# Designing a minibinder for a Rhodococcus DUF3800 protein

The target is a DUF3800 domain-containing protein from Rhodococcus.

Target sequence: MHAFIDESKRGEYALCAGTVATVDLTLLRRQMNALRPPGHTRIHMTGVGKKLAPKIVSEVARLEATSRLYVVGSKKMNEGQARDVALAAAIRDLAQMPVTNLVIESCDQDREDNRIIREQLGAAPFRYTHDPPTNPLLWIPDVHAWAWGRGGSMRAKIAHRSPL

Starting minibinder: MKKLNVFFVLPPGLSEKVEKQLKKLAKSIIKKLKKDKSGKSKRKFYKLKDGLVALVEIDENGIITIRVIEEEEAKNV

Structure prediction before any mutation:
């Protein structure tokens, strides 16, 4: 499996870890590129218009990708602290899965991310990189995290695989 | 400085009834743990609606993790 991590700061801090079977990577990349708005280099949900956002969420909810959300419930934790806690939990979970590759959306915390991964795992059981936001597979966790933070009908659209 | 921090690990979507259960549970756990000064790591399971279970753990730094998993997964933990 390959894993993809992105975050949302819309409300409560949320980090999403999506997992994709290696055999599905090419198909999912094509599907995400087909959802990208004309004239844009990526899907960035905070910049997507209100007519298009529900369509993107519905399409992503039907993809063969599994996601898990890591939500910080305290507003007293700053964003850097929140990311460290969420990332630590996510990589520990991924380390117990057959994940061979992890991609994290690059940001100003890349070095801190590397420190957290080394601290939690030592020799990580997967390769990991920070990629630009133009990697289409990073848009999958972006959409899930955004839909969670939006709440209401958007969150309901992504609840299709919950047991009941 | 903050006393206790609550952290959630969630499936991508939850029903409103489960979210309400989680909010009540988080408040109850915070209240209980302010009284418990043993410093021991604790793991407890709480039944939720929709065939889900909340696994609650506390680490050495006072971070409370509430993980929502399926009942079948809870049997393997």
């Amino acid at each position: 499996m390959h894993a993809f991590i992105d975050e949302s700061k819309r409300g409560e801090y949320a980090l999403c870890a999506g997992t994709v079977a290696t055999v599905d990577l090419t198909l999912l990349r094509r599907q995400m590129n087909a959802l990208r708005p004309p004239g844009h280099t990526r899907i960035h949900m905070t910049g997507v218009g209100k007519k298009l956002a529900p369509k993107i969420v519905s399409e992503v909810a039907r993809l063969e990708a599994t996601s898990r959300l890591y939500v910080v419930g305290s507003k007293k934790m700053n964003e850097g602290q929140a990311r460290d806690v969420a990332l630590a939990a996510a990589i520990r979970d991924l380390a117990q899965m057959p994940v061979t590759n992890l991609v994290i959306e690059s940001c100003d915390q890349d070095r801190e991310d590397n420190r957290i991964i080394r601290e939690q795992l030592g020799a990580a059981p997967f390769r990991y990189t920070h990629d630009p936001p133009t990697n289409p597979l990073l848009w999958i966790p972006d959409v899930h995290a955004w839909a969670w933070g939006r709440g209401g009908s958007m969150r309901a659209k992504i609840a299709h695989r919950s047991p009941l | 400085m903050k006393k206790l921090n609550v952290f959630f690990v969630l499936p991508p979507g939850l029903s409103e009834k489960v979210e309400k259960q989680l909010k009540k549970l988080a408040k109850s756990i915070i209240k209980k743990l302010k009284k418990d000064k043993s410093g021991k790591s604790k793991r407890k399971f709480y039944k939720l609606k929709d065939g889900l279970v909340a696994l609650v753990e506390i680490d050495e730094n006072g971070i409370i993790t509430i993980r929502v998993i399926e009942e079948e997964e809870a049997k393997n933990v």

All structures and effects of substitutions described here are inferred by computation, not measured.

## The binder's first helix and the loop before it

Trial 1 is Lys23Arg, which likely wins on binding against the starting design. Lys23, in the binder's first helix, has no stable contact with the target, whereas arginine forms a salt bridge with the target's Glu12. Its broad, charged tip probably meets the carboxylate more easily, enough to outweigh the nearby positive charge of the target's Arg155. This variant becomes the working design.

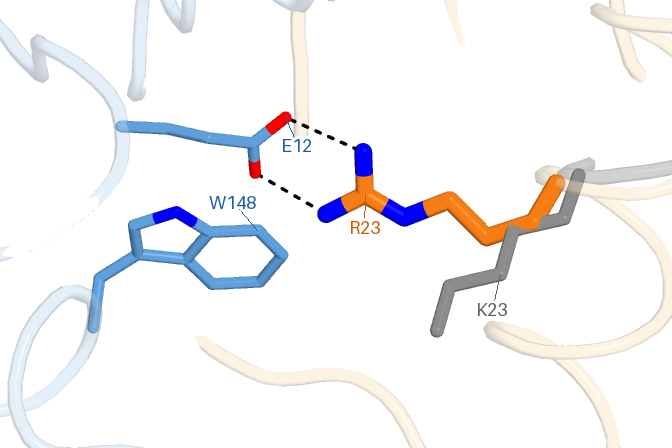
Lys23Arg near the target's Glu12 and Trp148, with the old side chain in gray, the new one in orange and target residues in blue. These views use one predicted model apiece and draw its polar contacts as dashes; the text goes by what most predictions agree on, which may be fewer bonds.

Trial 2 introduces Leu14Lys, and predicted affinity falls sharply. Leu14, in the loop before that helix, only grazes the target's Arg155 and Ala159, yet with lysine there is no reliable model of the complex. Such light contacts do not explain so large a loss, though a positive charge near Arg155 or a disturbed loop could contribute. Leu14 stays.

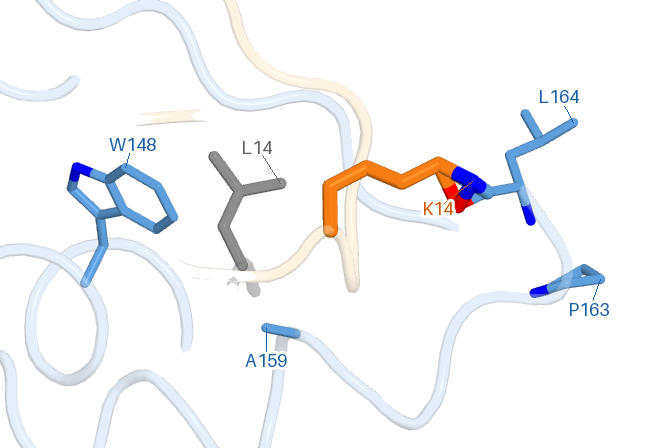
Leu14Lys with the target's Trp148, Ala159, Pro163 and Leu164.

## The paired strands and their surroundings

In trial 3, modelling Asn5Asp/Leu10His suggests much poorer binding. Both positions lie in the binder's first strand, which pairs with a target strand through backbone hydrogen bonds. In the working design, Asn5 hydrogen-bonds to the target's Ser74 and rests against Met77, while Leu10 pairs with the target's Leu69 and lays its side chain against Trp148.

The variant sits differently on the target. Asp5 merely brushes the target's Gln81, and His10 pairs with and leans on Val71, suggesting that the strands have slipped out of register. Either substitution could be responsible, and neither is kept.

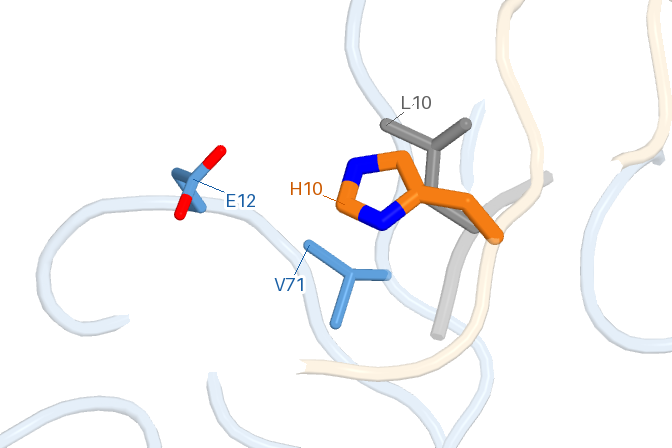
Leu10His with the target's Glu12 and Val71, the old binder laid onto the new pose.

For trial 4, Gly13Ala/Arg67Ile, the predicted verdict on binding is much worse. The binder's Gly13 sits in the loop, lightly touching the target's Arg155, Ile158 and Ala159. Its Arg67, in the fourth strand, forms a salt bridge with the target's Asp93, although it also lies near the like-charged Arg68. The variant cannot be placed with confidence. Alanine may restrict a loop that needs glycine's flexibility, and isoleucine cannot make the salt bridge, but this trial does not separate those effects. Both are dropped.

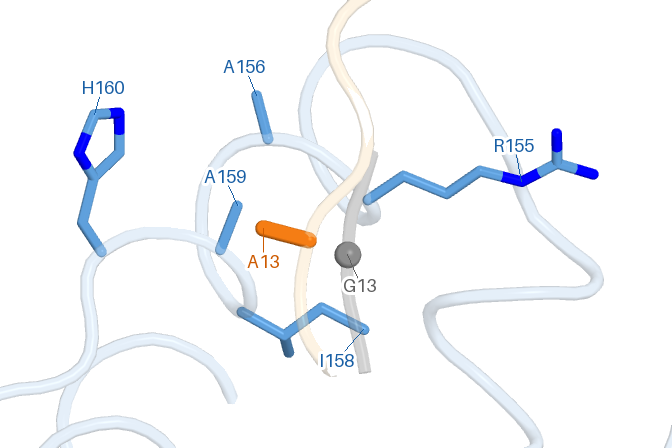
Gly13Ala laid onto the earlier pose, beside the target's Arg155, Ile158 and Ala159.

Trial 5, Leu10Glu, likely loses heavily on binding against the working design. Leucine's pairing with the target's Leu69 and its contact with Trp148 give way to a complex with no dependable pose. Glutamate has the same backbone groups, so the likely problem is its side chain, which would be costly to strip of water and press against an aromatic ring. Together with the histidine variant, this suggests that position 10 needs a nonpolar residue. Leu10 is retained.

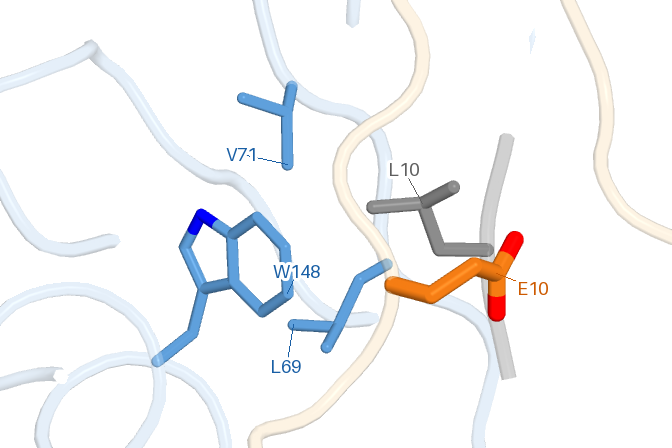
Leu10Glu laid onto the earlier pose, with the target's Leu69, Val71 and Trp148.

## The helix facing the target's Glu12

With Arg23Glu in the sequence in trial 6, affinity is expected to be lower. The salt bridge to the target's Glu12 disappears, and glutamate finds no lasting partner. Elsewhere, the binder's Glu19 settles against the target's Arg155, and its Phe8 loses contact with Gly73. Glutamate removes the like-charge pairing with Arg155 and still fares worse, so reaching Glu12 appears to be what matters here. Arginine, the only one of the three residues tried that does so, stays.

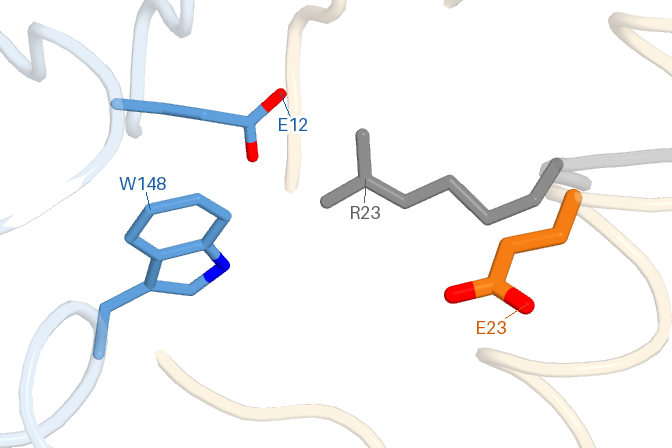
Arg23Glu with the target's Glu12 and Trp148.

## Nonpolar contacts around the binder's sheet

In trial 7, modelling Val68Pro/Glu70Thr suggests much better binding. Neither original residue, both in the binder's fourth strand, holds a contact with the target. Now Pro68 nestles against the target's Leu164, and Thr70 just reaches it. The binder's Pro11 also gains the target's Ser162, while its Phe7 shifts away from Tyr70, Val71 and Ala89 toward Met77 and Ala82.

Proline's nonpolar ring is a plausible partner for leucine, and threonine removes a charge from the same neighborhood. The benefit could come from either substitution or from the wider adjustment, so the credit belongs to the pair. Both enter the working design.

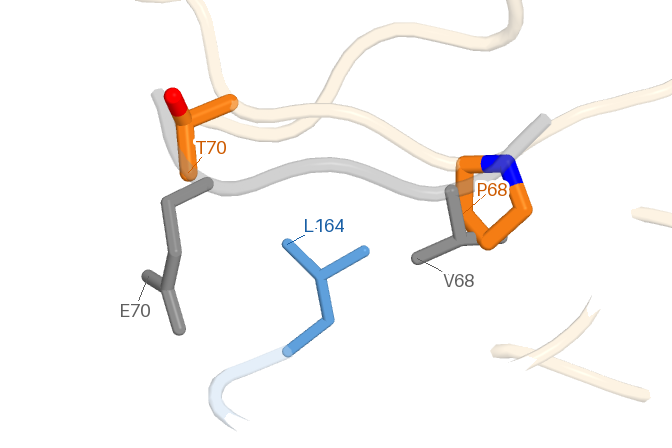
Val68Pro/Glu70Thr beside the target's Leu164.

For trial 8, Phe7Leu, the computed verdict is improved binding. Phe7 projects from the binder's first strand onto the target's Val72, Met77, Ala82, Val85 and Ala86. Leucine keeps Val72 and Ala86, gives up the others, and recovers Tyr70 and Val71 on the target strand. A smaller, branched side chain may fit close to the paired strands more comfortably than a rigid ring, a reminder that extra hydrophobic bulk does not always help. Leu7 is carried forward.

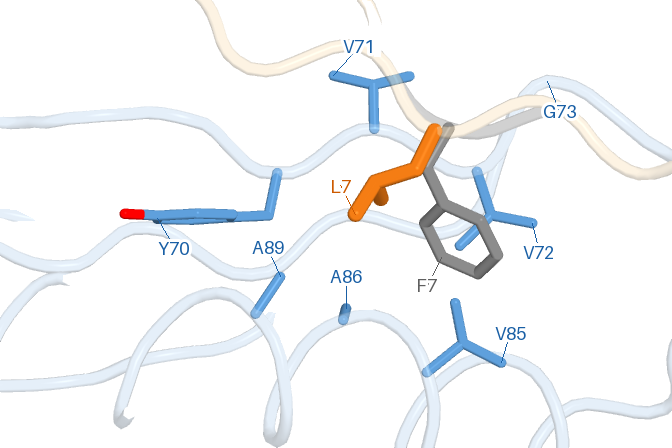
Phe7Leu among the target's Tyr70, Val71, Val72, Val85, Ala86 and Ala89.

## The loop and the edges of the interface

Trial 9, Gly13Asn/Leu52Glu, likely loses on binding against the working design. Where Gly13 only skims the target, Asn13 lies against Ile158 and hydrogen-bonds to its backbone. In the binder's third strand, Leu52 trades a faint contact with the target's Leu164 for a salt bridge from Glu52 to Arg161.

Meanwhile, the binder's Pro11 loses the target's Ser162, and Pro12 loses Ser67 and Leu69. The new polar contacts apparently fail to pay for this looser seating of the loop. Both variants that replace Gly13 fare worse, but each carries a second substitution, so the case for glycine is only suggestive. The pair is discarded.

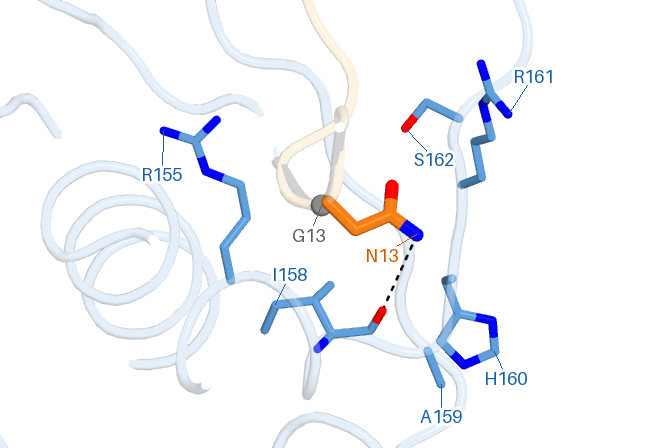
Gly13Asn with the target's Arg155, Ile158, Ala159, Arg161 and Ser162.

Once Asn5Arg is introduced in trial 10, predicted affinity is essentially unchanged. Arginine gives up the hydrogen bond to the target's Ser74 but still lies against Ser74 and Met77, probably using the nonpolar stem of its side chain. That hydrogen bond therefore seems dispensable. The working design keeps Asn5.

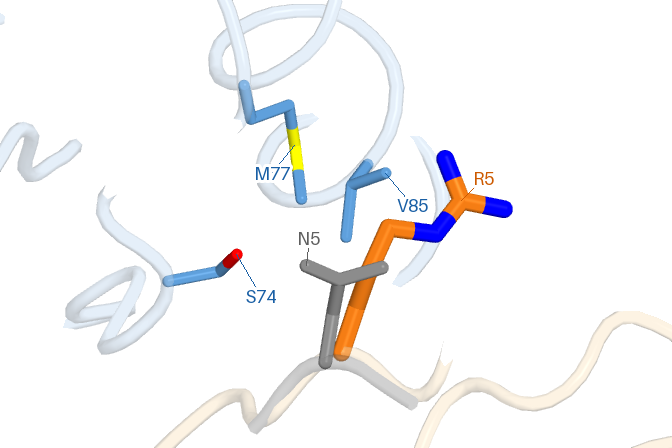
Asn5Arg with the target's Ser74, Met77 and Val85.

In trial 11, modelling Pro12Ile suggests about the same binding. The binder's Pro12 fits against the target's Ser67, Leu69, His144 and Ile158. Isoleucine keeps these contacts and adds a backbone hydrogen bond with Ser67, plausibly through the amide hydrogen that proline lacks.

Nearby, the binder's Glu19 gains a hydrogen bond to the target's Trp148, and Glu16 trades its bond to the Gly152 backbone for contact with Arg155. Pro11 loses the target's Ser162. Gains and losses appear to cancel, and Pro12 stays.

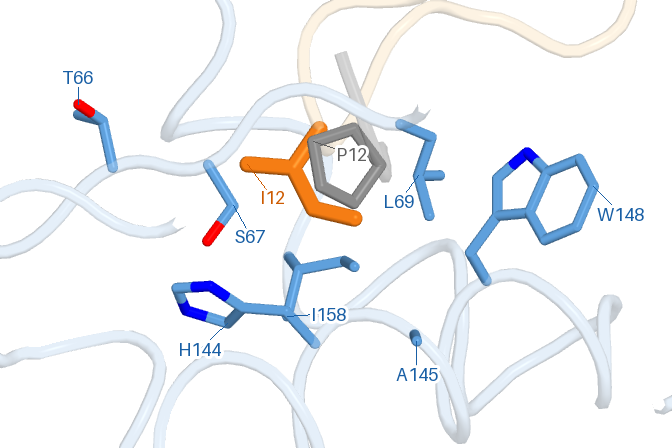
Pro12Ile among the target's Ser67, Leu69, His144, Trp148 and Ile158.

For trial 12, Glu16Leu/Arg67Phe, the predicted verdict is roughly steady binding. In the binder's first helix, Leu16 cannot reproduce glutamate's hydrogen bond to the target's Gly152 and only brushes Arg155. Phe67 forfeits the salt bridge with the target's Asp93, but replaces a like-charge encounter with Arg68 by resting against it, as aromatic rings often do with arginine. The Asp93 bridge is thus unlikely to be essential, and its loss alone is a doubtful explanation for trial 4. Neither substitution is adopted.

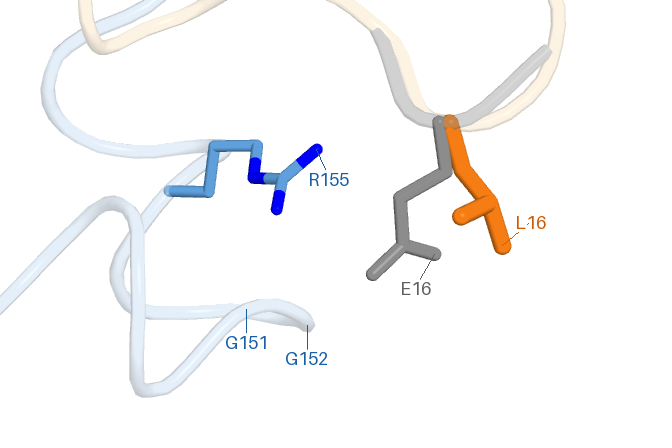
Glu16Leu with the target's Gly151, Gly152 and Arg155.

Trial 13, Asn5Arg/Glu16Lys, likely ties on binding with the working design. Arg5 keeps contact with the target's Met77 but not Ser74. Lys16 loses the bond to Gly152 and brings a positive charge near the target's Arg155, while the binder's Glu19 comes to rest on Trp148. Since Asn5Arg alone is neutral, position 16 appears to tolerate even charge reversal, perhaps because water screens it. The working design is unchanged.

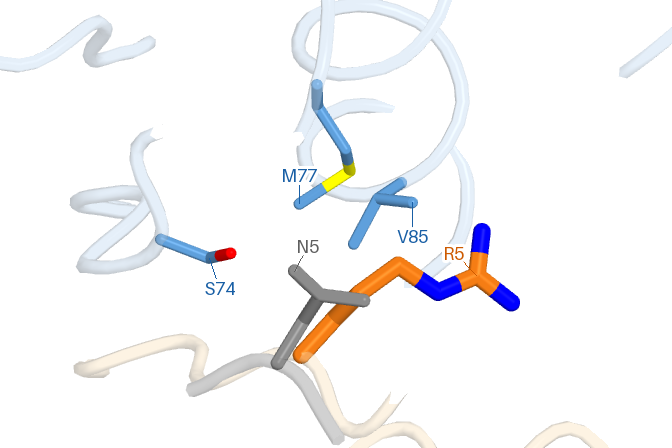
Asn5Arg, here accompanied by Glu16Lys, with the target's Ser74, Met77 and Val85.

With Pro12Ile/Lys44Glu in trial 14, affinity is expected to stay about level. Ile12 again preserves proline's contacts and bonds to the backbone of the target's Ser67. The neighboring binder residues rearrange as in trial 11, with Glu19 also lying against the target's Trp148. Position 44, in the binder's second strand, makes no persistent target contact with either charge, which probably explains why it adds nothing. Neither substitution is kept.

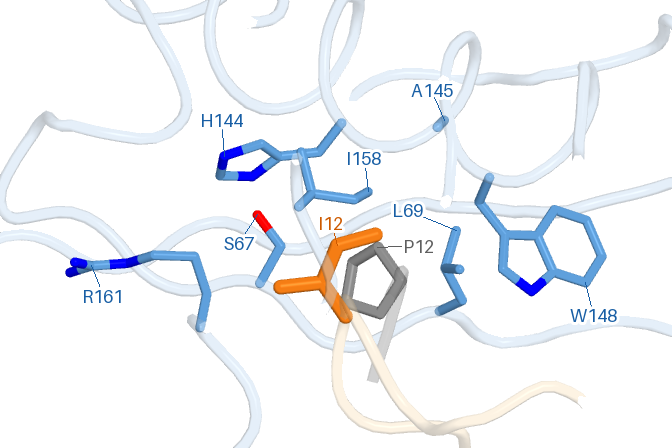
Pro12Ile, here accompanied by Lys44Glu, with the target's Ser67, Leu69, His144 and Ile158.

In trial 15, modelling Pro12Ile/Glu73Gln suggests little change in binding. Ile12 retains proline's contacts and makes backbone hydrogen bonds with the target's Ser67 and Ser162. The binder's Pro11 moves from Ser162 to Pro163, and Glu16 and Glu19 shift as in trial 11. In the binder's second helix, Glu73 has no regular partner, and Gln73 only just meets the target's Leu164. Added hydrogen bonds again seem to be offset by the rearrangement, and the working design stands.

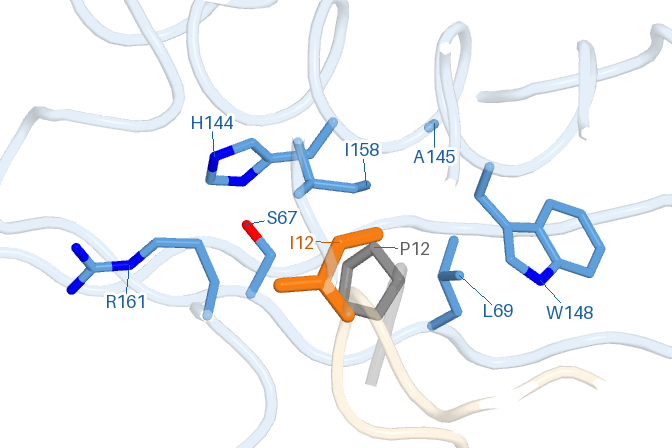
Pro12Ile, here accompanied by Glu73Gln, with the target's Ser67, Leu69, His144 and Ile158.

## What this target wants from a binder

The best design is the one from trial 8, carrying Phe7Leu/Lys23Arg/Val68Pro/Glu70Thr. It is predicted to bind far better than the starting design, with a confidently modelled interface.

Its sequence is: MKKLNVLFVLPPGLSEKVEKQLRKLAKSIIKKLKKDKSGKSKRKFYKLKDGLVALVEIDENGIITIRPITEEEAKNV

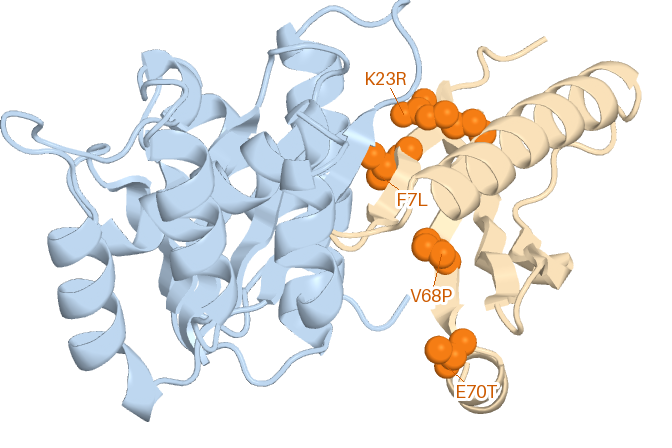
The whole final complex, with the target in pale blue, the binder in pale orange and side chains that differ from the start as orange spheres.

The predictions favor a binder strand that pairs with the target in a fixed register: binder Val6 with Gly73, Phe8 with Val71, and Leu10 with Leu69. Nonpolar side chains support this pairing, with leucine preferred to phenylalanine at position 7, Leu10 against the target's Trp148, and Ile63 against its Val85. In the loop, proline or isoleucine at 12 suits the patch formed by the target's Ser67, Leu69, His144 and Ile158. The target's Leu164 is covered by binder Pro11, Leu14 and Pro68, the last tested only together with Thr70.

On the binder's first helix, the predictions favor arginine at 23 to reach the target's Glu12. Glu19 pairs with the target's Arg155, though it is never varied. Binder positions 5, 16, 44, 67 and 73 accept some substitutions with little predicted effect. The changes to avoid are glutamate at 10 or 23, lysine at 14 and, less certainly, histidine at 10 or replacement of Gly13. New polar contacts appear to be worth little if they unseat the loop.